Client: The target is an HTH hxlR-type domain-containing protein from Bacteroidota: MKTTISCPLHYTMSLIGTKWKPLVLFHLLDGPLRSGVLQKKVPEISNKMFTQTVRELEKDGLVARKVYPVVPPKVEYKLTSRGLSLKDILKGLDQWGENDLKQ

The starting binder is a nanobody: DVQLVESGGGLVQAGGSLRVSCAASGRTSSINSMGWFRQAPGKEREFVAAIRWSDGRTYYADSVKGRFTISRDSAKNTVYLQMNSLKPEDTAVYYCAATEWESTDVYRERELADYWGQGTQVTVSS

Here is the predicted structure of the unmutated complex.
Amino acid sequence: MKTTISCPLHYTMSLIGTKWKPLVLFHLLDGPLRSGVLQKKVPEISNKMFTQTVRELEKDGLVARKVYPVVPPKVEYKLTSRGLSLKDILKGLDQWGENDLKQ
Amino acid sequence: DVQLVESGGGLVQAGGSLRVSCAASGRTSSINSMGWFRQAPGKEREFVAAIRWSDGRTYYADSVKGRFTISRDSAKNTVYLQMNSLKPEDTAVYYCAATEWESTDVYRERELADYWGQGTQVTVSS
């Protein structure tokens, strides 16, 4: 195995290589979502893990967060341009899984 | 929601200086950053400078570093762009932008700007 091939994939996984990050990114492909709606689209994720996941994606510049100054506070997430650049990869992962499940 | 009004554009000779300003009004408490983009004829709107509202940290495009300075007056919700050592290639419409989105490098993304000013023309003659 060449280190160059391993190095680029290792970099990608350092950004999105947890159980939850690709799932959050995938569900934002169609536009912004309220925090609660987004969390419900990722079944079994805990509140703590969801918060950590979106915060890490925000820090890495893949997801943007907007807080509306209403009571109670309304929070939305959307993909940045960098996050949206993963669209084909995320759809490919979803399609691979769909095909594999049919077997 | 939020209105952005630019002022201070104009015609200046190469090597000269100009200051443009942008005043924000309306529901400004949610603004996370404000800054400037510019668009020359036939080109895409490009990032120039921004200031993060929470801590006042400033960011610049490489093409303007050392020549342009962004600053703010928080009491007036106003940002300023001091443009020194102007070159003909700085000729463009300068747009104020503000965003309520928060992310790393959000200040550079025109697609994440929630509010835009009308633009002010800066023309640098040789």
């Amino acid at each position: 195995m060449k280190t160059t091939i391993s190095c680029p994939l290792h970099y990608t996984m350092s950004l999105i290589g947890t159980k939850w990050k690709p799932l959050v990114l995938f569900h934002l492909l169609d536009g912004p979502l309220r925090s609660g709606v987004l969390q419900k689209k990722v079944p079994e994720i805990s509140n703590k893990m969801f918060t950590q996941t979106v915060r890490e994606l925000e820090k890495d510049g893949l997801v943007a967060r907007k807080v509306y100054p209403v009571v109670p506070p309304k929070v939305e997430y959307k993909l940045t341009s960098r996050g949206l650049s993963l669209k084909d990869i995320l759809k490919g992962l979803d399609q691979w899984g769909e095909n594999d499940l049919k077997q | 929601d939020v209105q952005l009004v630019e002022s201070g554009g104009g015609l200046v000779q190469a090597g000269g200086s100009l200051r443009v300003s942008c005043a924000a009004s309306g529901r400004t408490s949610s603004i996370n950053s404000m800054g400037w983009f510019r668009q020359a004829p036939g080109k895409e709107r490009e990032f120039v400078a921004a200031i993060r509202w929470s801590d006042g940290r400033t960011y610049y495009a490489d093409s303007v570093k050392g020549r342009f300075t962004i600053s703010r007056d928080s009491a007036k919700n106003t940002v300023y762009l001091q443009m020194n050592s102007l070159k003909p290639e700085d000729t463009a419409v300068y747009y104020c932008a503000a965003t309520e989105w928060e992310s790393t490098d959000v200040y550079r993304e025109r697609e994440l700007a929630d509010y835009w000013g009308q633009g002010t023309q800066v023309t640098v003659s040789s």

Consultant: All the structures and effects here come from computation, not from experiment.

Client: With residues numbered sequentially along each chain, is L112W, in the binder's CDR3 loop, an upgrade over the starting design?

Consultant: No, it's a large downgrade in predicted binding. L112 rests against the target's K78 and T80, whereas the tryptophan variant has no reliable placement. The double ring is probably too bulky for that spot. The starting design remains our reference.

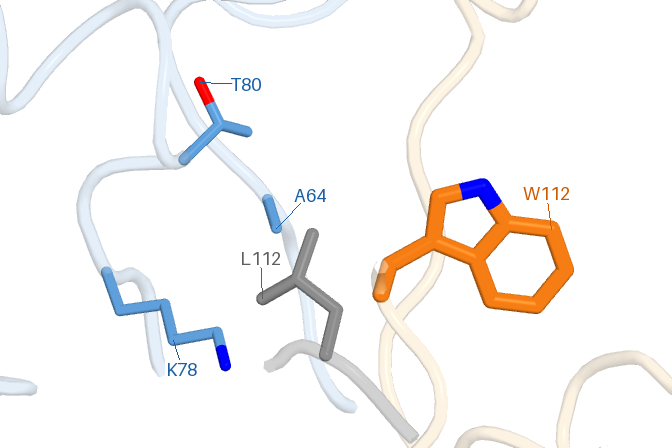
L112W is shown with the old side chain in gray, the new one in orange, and target residues A64, K78 and T80 in blue. In every panel, a dashed line is a polar contact in that particular model; a bond that most other predictions lack is treated as absent in the text.

Client: Does E109Y, in the same loop, reduce how well the binder holds on?

Consultant: Yes, the predicted hold is reduced. E109 touches the target's T80 and S81 and hydrogen bonds to both the backbone and side chain of S81. With tyrosine the binding arrangement is uncertain, perhaps because a large ring cannot reproduce the carboxylate's bonds.

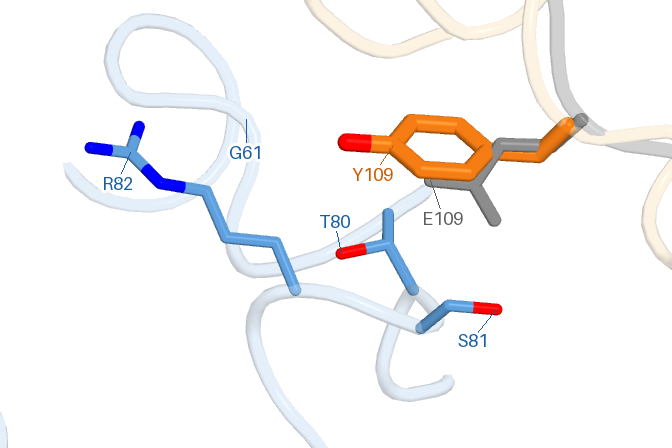
E109Y is shown with target residues G61, T80, S81 and R82.

Client: Does the E102R variant bind less or more avidly than the reference?

Consultant: More avidly, by prediction, so it becomes the reference. E102, also in CDR3, forms a salt bridge with the target's R65 but sits near its negative E58. Arginine keeps the backbone hydrogen bond to R65, gives up the bridge and brings a positive charge close to R65 instead. Relief from the repulsion with E58 may outweigh those costs.

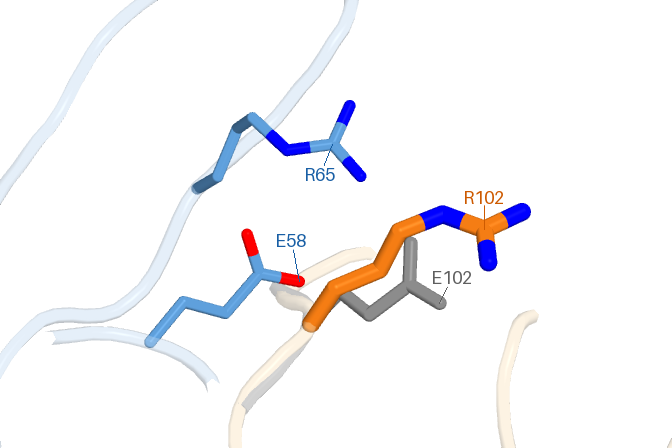
E102R is shown with target residues E58 and R65.

Client: Is S103V, at the next binder position, an upgrade over that reference?

Consultant: No, it's predicted to be a severe downgrade. S103 hydrogen bonds to the target backbone at E58 and V63 and lies against A64. Valine is branched and has no hydroxyl, which may be why the variant cannot be placed with confidence.

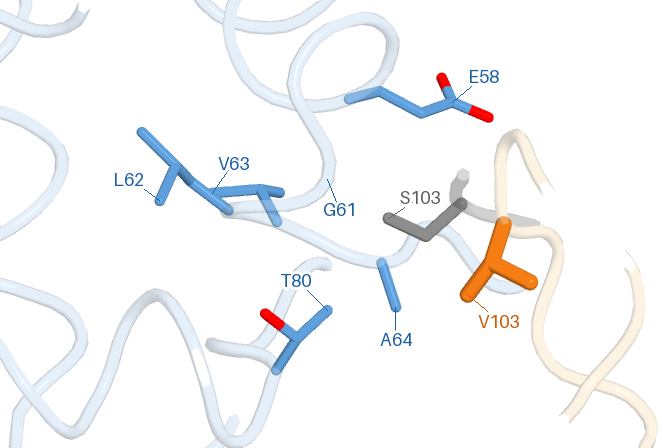
S103V is shown with target residues including E58, V63 and A64.

Client: Does S103I loosen the hold?

Consultant: Yes, the modelled hold is far weaker, and no dependable complex emerges. Isoleucine offers more hydrophobic surface than valine, but it is equally unable to replace serine's hydrogen bonds to the target backbone.

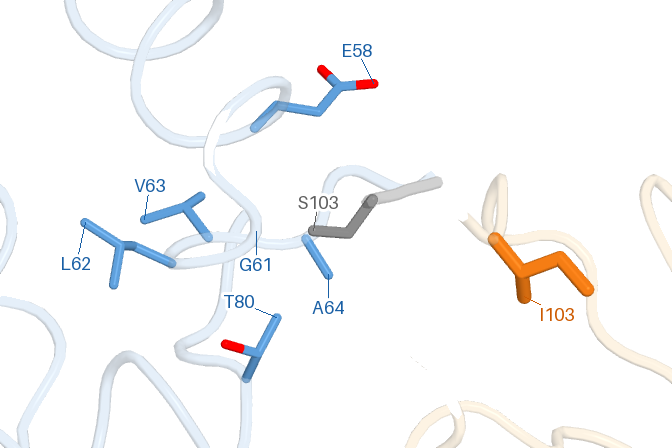
S103I is overlaid on the reference pose near target residues E58, V63 and A64.

Client: Does the T104F variant bind less or more avidly?

Consultant: Far less avidly, according to the prediction. The binder's T104 makes a backbone-to-backbone hydrogen bond with E58 and also bonds to the backbone of K59, both in a target helix. The variant's position is unresolved. Phenylalanine lacks the hydroxyl and plausibly keeps the loop from approaching that helix.

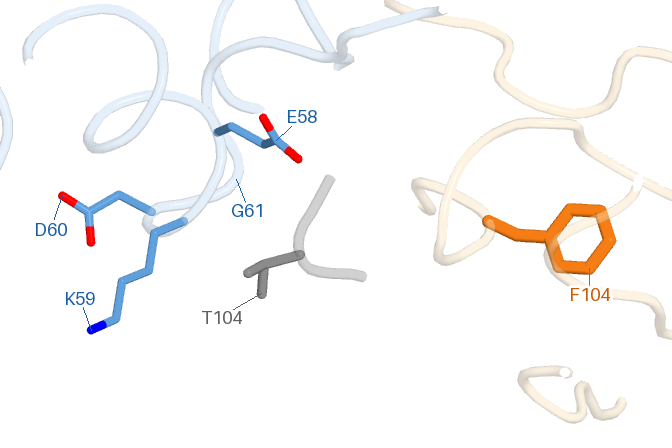
T104F is overlaid on the reference pose beside target residues E58, K59, D60 and G61.

Client: Is W101Q an upgrade?

Consultant: No, it's a major downgrade in computed binding. The binder's W101 spreads across the target's strands, touching A64, R65, K66, E76, Y77 and K78. Glutamine yields no trustworthy arrangement, suggesting that a flexible polar side chain cannot stand in for that broad, flat ring.

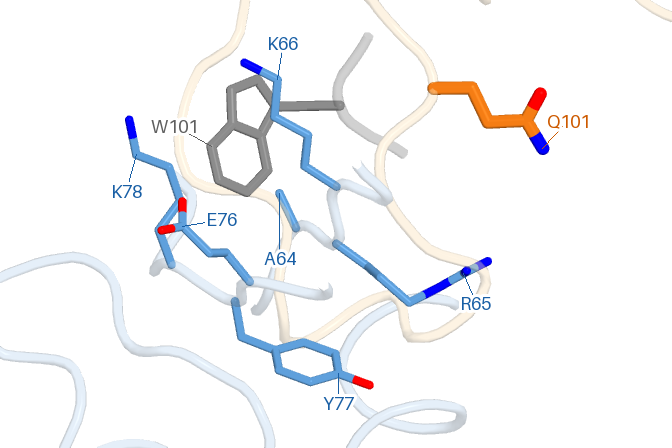
W101Q is overlaid on the reference pose with target residues A64 to K66 and E76 to K78.

Client: Does L112F reduce the binder's hold?

Consultant: Yes, the expected hold is reduced. In the current reference, L112 nestles against the target's A64, K78 and T80, and phenylalanine meets the same residues. The binder's R102 even gains a salt bridge to the target's E58, so the contacts don't explain the decline.

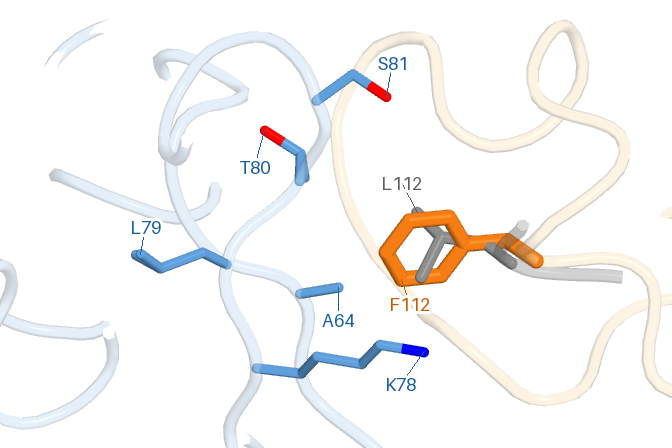
L112F is shown with target residues A64 and K78 to S81.

Client: Does the E109D variant bind less or more avidly than the reference?

Consultant: More avidly, in the prediction. Aspartate keeps the hydrogen bonds to the backbone and side chain of the target's S81 and still leans on that residue, though the contact with T80 goes. The shorter side chain may present the same charge with less flexibility to lose on binding. The reference now carries E102R and E109D.

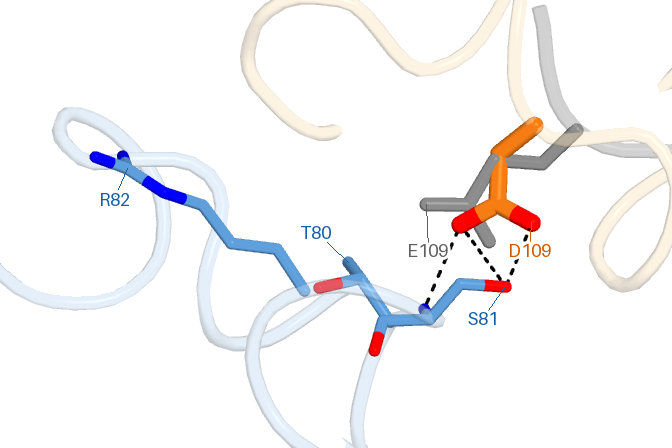
E109D is shown with target residues T80, S81 and R82.

Client: On this new reference, is L112F an upgrade?

Consultant: No, here it's a steep predicted downgrade. Like leucine, the ring touches the target's A64, K78 and T80. However, the binder's T104 loses its backbone bond to the target's E58, and D109 loses both its packing against S81 and its bond to that residue's backbone. The larger side chain seems to nudge other parts of CDR3 out of place.

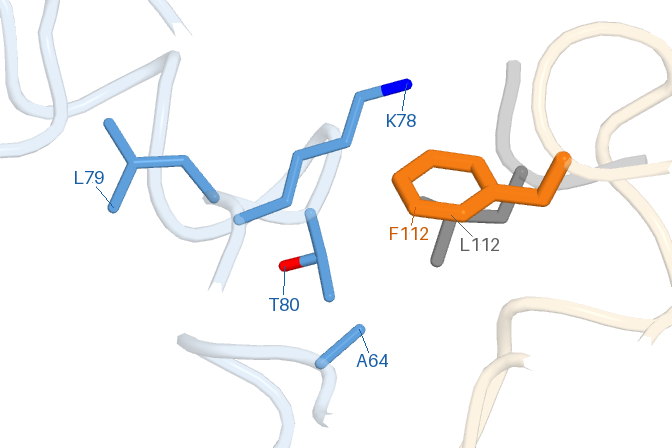
L112F is shown with target residues A64, K78, L79 and T80.

Client: Does D114N, late in CDR3, weaken the hold?

Consultant: Yes, the computed hold is weaker. D114 forms a salt bridge with the target's K66, while asparagine only grazes that lysine. As the two side chains are similar in size, the missing charge is the likely cause.

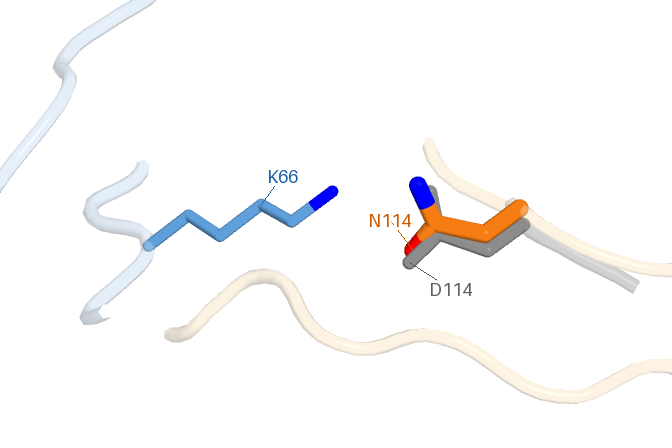
D114N is shown with target residue K66.

Client: Does the D109T variant bind less or more avidly?

Consultant: Much less avidly, by prediction. D109 is hydrogen bonded to the target's S81, but with threonine the binder finds no convincing position. Being small and polar is apparently not enough. Together with the tyrosine result, this points to a preference for a carboxylate.

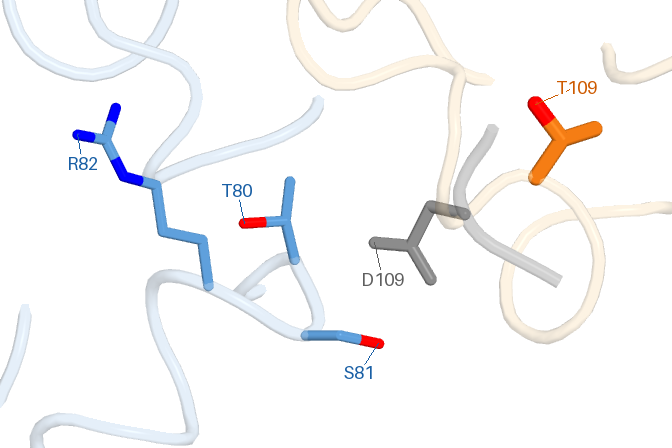
D109T is shown with target residues T80, S81 and R82.

Client: Is D114Q an upgrade?

Consultant: No, it's a downgrade in modelled binding. Glutamine loses the salt bridge and hardly meets the target's K66. The binder's E111 picks up a backbone hydrogen bond to the target's K78 and contacts with S81 and L84, but these do not seem to repay the lost charge pair.

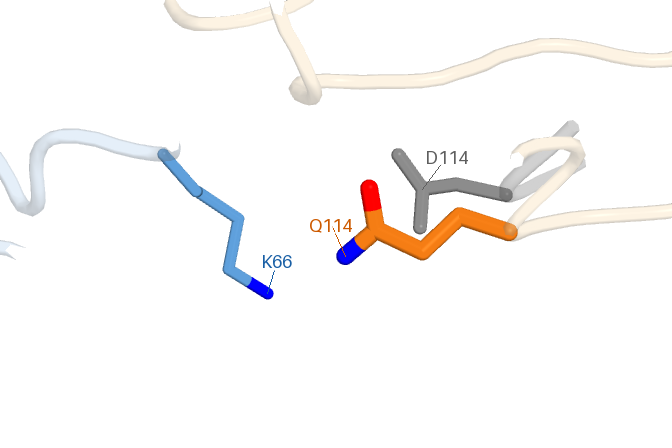
D114Q is shown with target residue K66.

Client: Does S103M reduce the hold?

Consultant: Yes, the predicted hold drops sharply, and the binder's placement becomes doubtful. Methionine is unbranched yet fares like valine and isoleucine, so branching alone is unlikely to be the problem. All three are larger than serine and lack its hydroxyl for bonding to the target's E58 and V63, and either difference could matter.

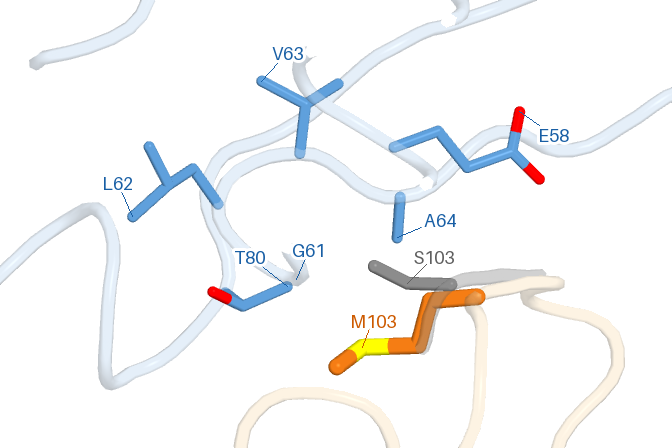
S103M is shown with target residues including E58, V63 and A64.

Client: With E109D now present, does the W101Q variant bind less or more avidly than the reference?

Consultant: Far less avidly again, as modelled, and still without a credible complex. The binder appears to depend on tryptophan's coverage of the target's strands whichever acidic residue occupies position 109.

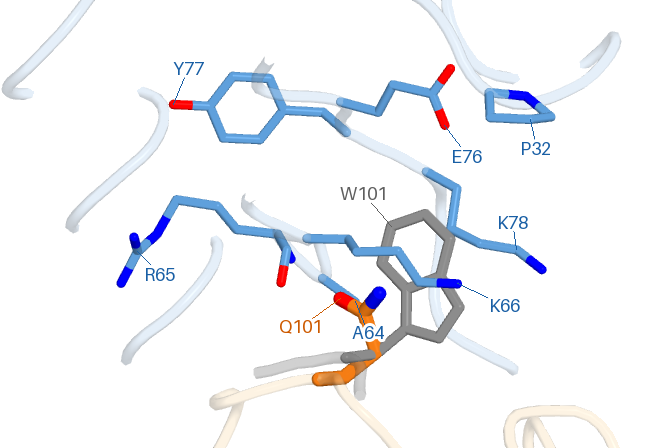
W101Q is overlaid on the reference pose with target residues P32, A64 to K66 and E76 to K78.

Client: Is W101Y an upgrade?

Consultant: No, it's a large predicted downgrade. Tyrosine still lies against the target's A64, R65, K66 and K78, but trades packing against E76 and Y77 for a hydrogen bond to E76. The target's K78 also loses contact with the binder's L112 and engages its E111, including through a salt bridge. The new polar contacts seem a poor exchange for tryptophan's wider surface.

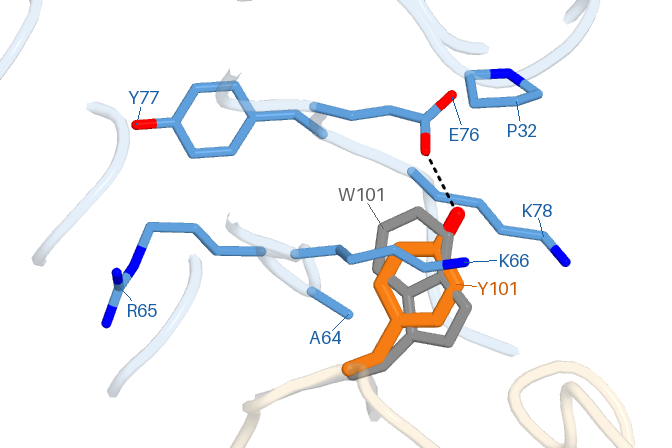
W101Y is shown with target residues P32, A64 to K66 and E76 to K78.

Client: Does E100W, early in CDR3, loosen the hold?

Consultant: Yes, the expected hold is greatly reduced. E100 rests against the target's K66. Tryptophan keeps that contact and reaches Y68 and P69, while the binder's E111 gains a backbone hydrogen bond to the target's K78. These contacts don't account for the loss, though removing a negative charge near K66 might contribute.

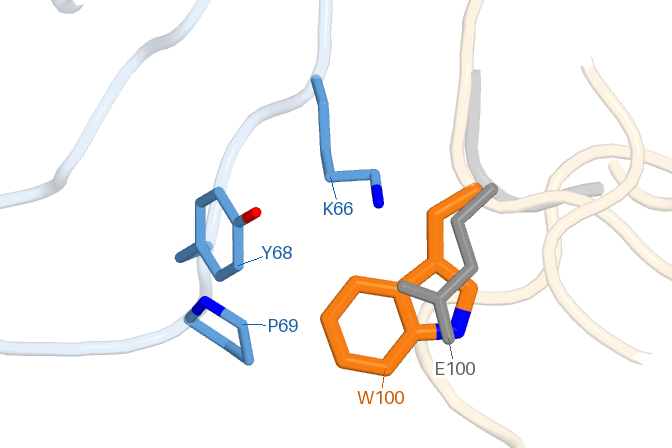
E100W is shown with target residues K66, Y68 and P69.

Client: Does the E111T variant bind less or more avidly?

Consultant: About equally avidly, in the prediction. The binder's E111 only brushes the target's K78 and S81. Threonine adds a hydrogen bond to S81 without a clear benefit, so the change is not carried forward.

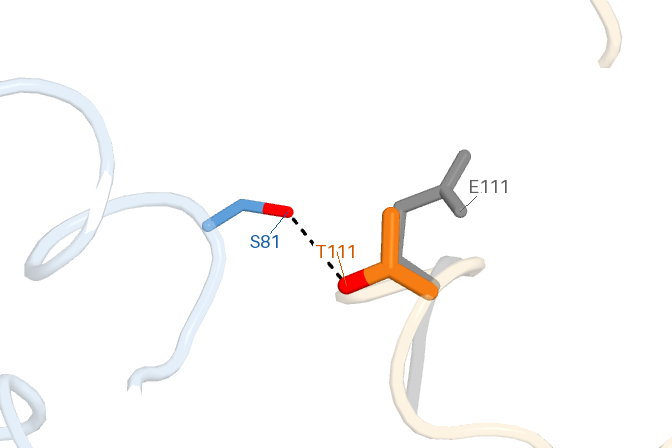
E111T is shown with target residue S81.

Client: Which design comes out best overall?

Consultant: The one with E102R and E109D. Its predicted binding is far better than the starting design's, and its interface is modelled with confidence. Its sequence is: DVQLVESGGGLVQAGGSLRVSCAASGRTSSINSMGWFRQAPGKEREFVAAIRWSDGRTYYADSVKGRFTISRDSAKNTVYLQMNSLKPEDTAVYYCAATEWRSTDVYRDRELADYWGQGTQVTVSS

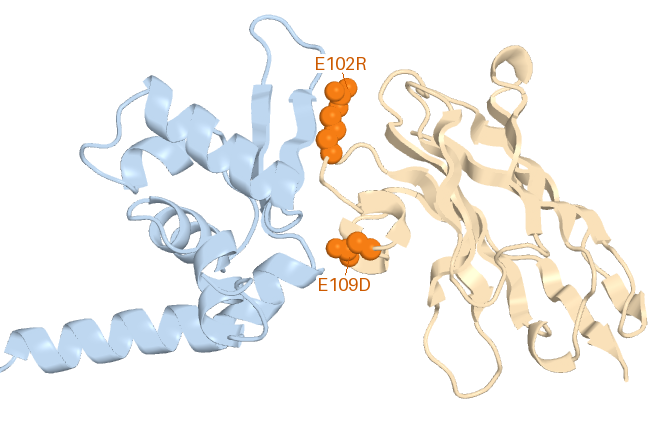
The final complex is shown with the target in pale blue, the binder in pale orange, and the E102R and E109D side chains as orange spheres.

Client: What does this target want from a binder?

Consultant: The predictions favor an interface carried by CDR3. They call for tryptophan at binder position 101 to cover the target's strands, and leucine at 112 against A64, K78 and T80. Small hydroxyl-bearing residues suit 103 and 104, where serine and threonine bond to the target backbone. Aspartate is favored at 109 for the target's S81 and at 114 for its K66. At 102, arginine is preferred to glutamate, with the backbone bond to the target's R65 intact, while 111 accepts glutamate or threonine.

They argue against smaller replacements at 101, hydrophobic side chains at 103, aromatic bulk at 100, 104 or 112, and removing the carboxylate at 109 or 114. Extra contacts alone do not improve predicted binding here, and a close match of size, charge and hydrogen bonding appears to count for more.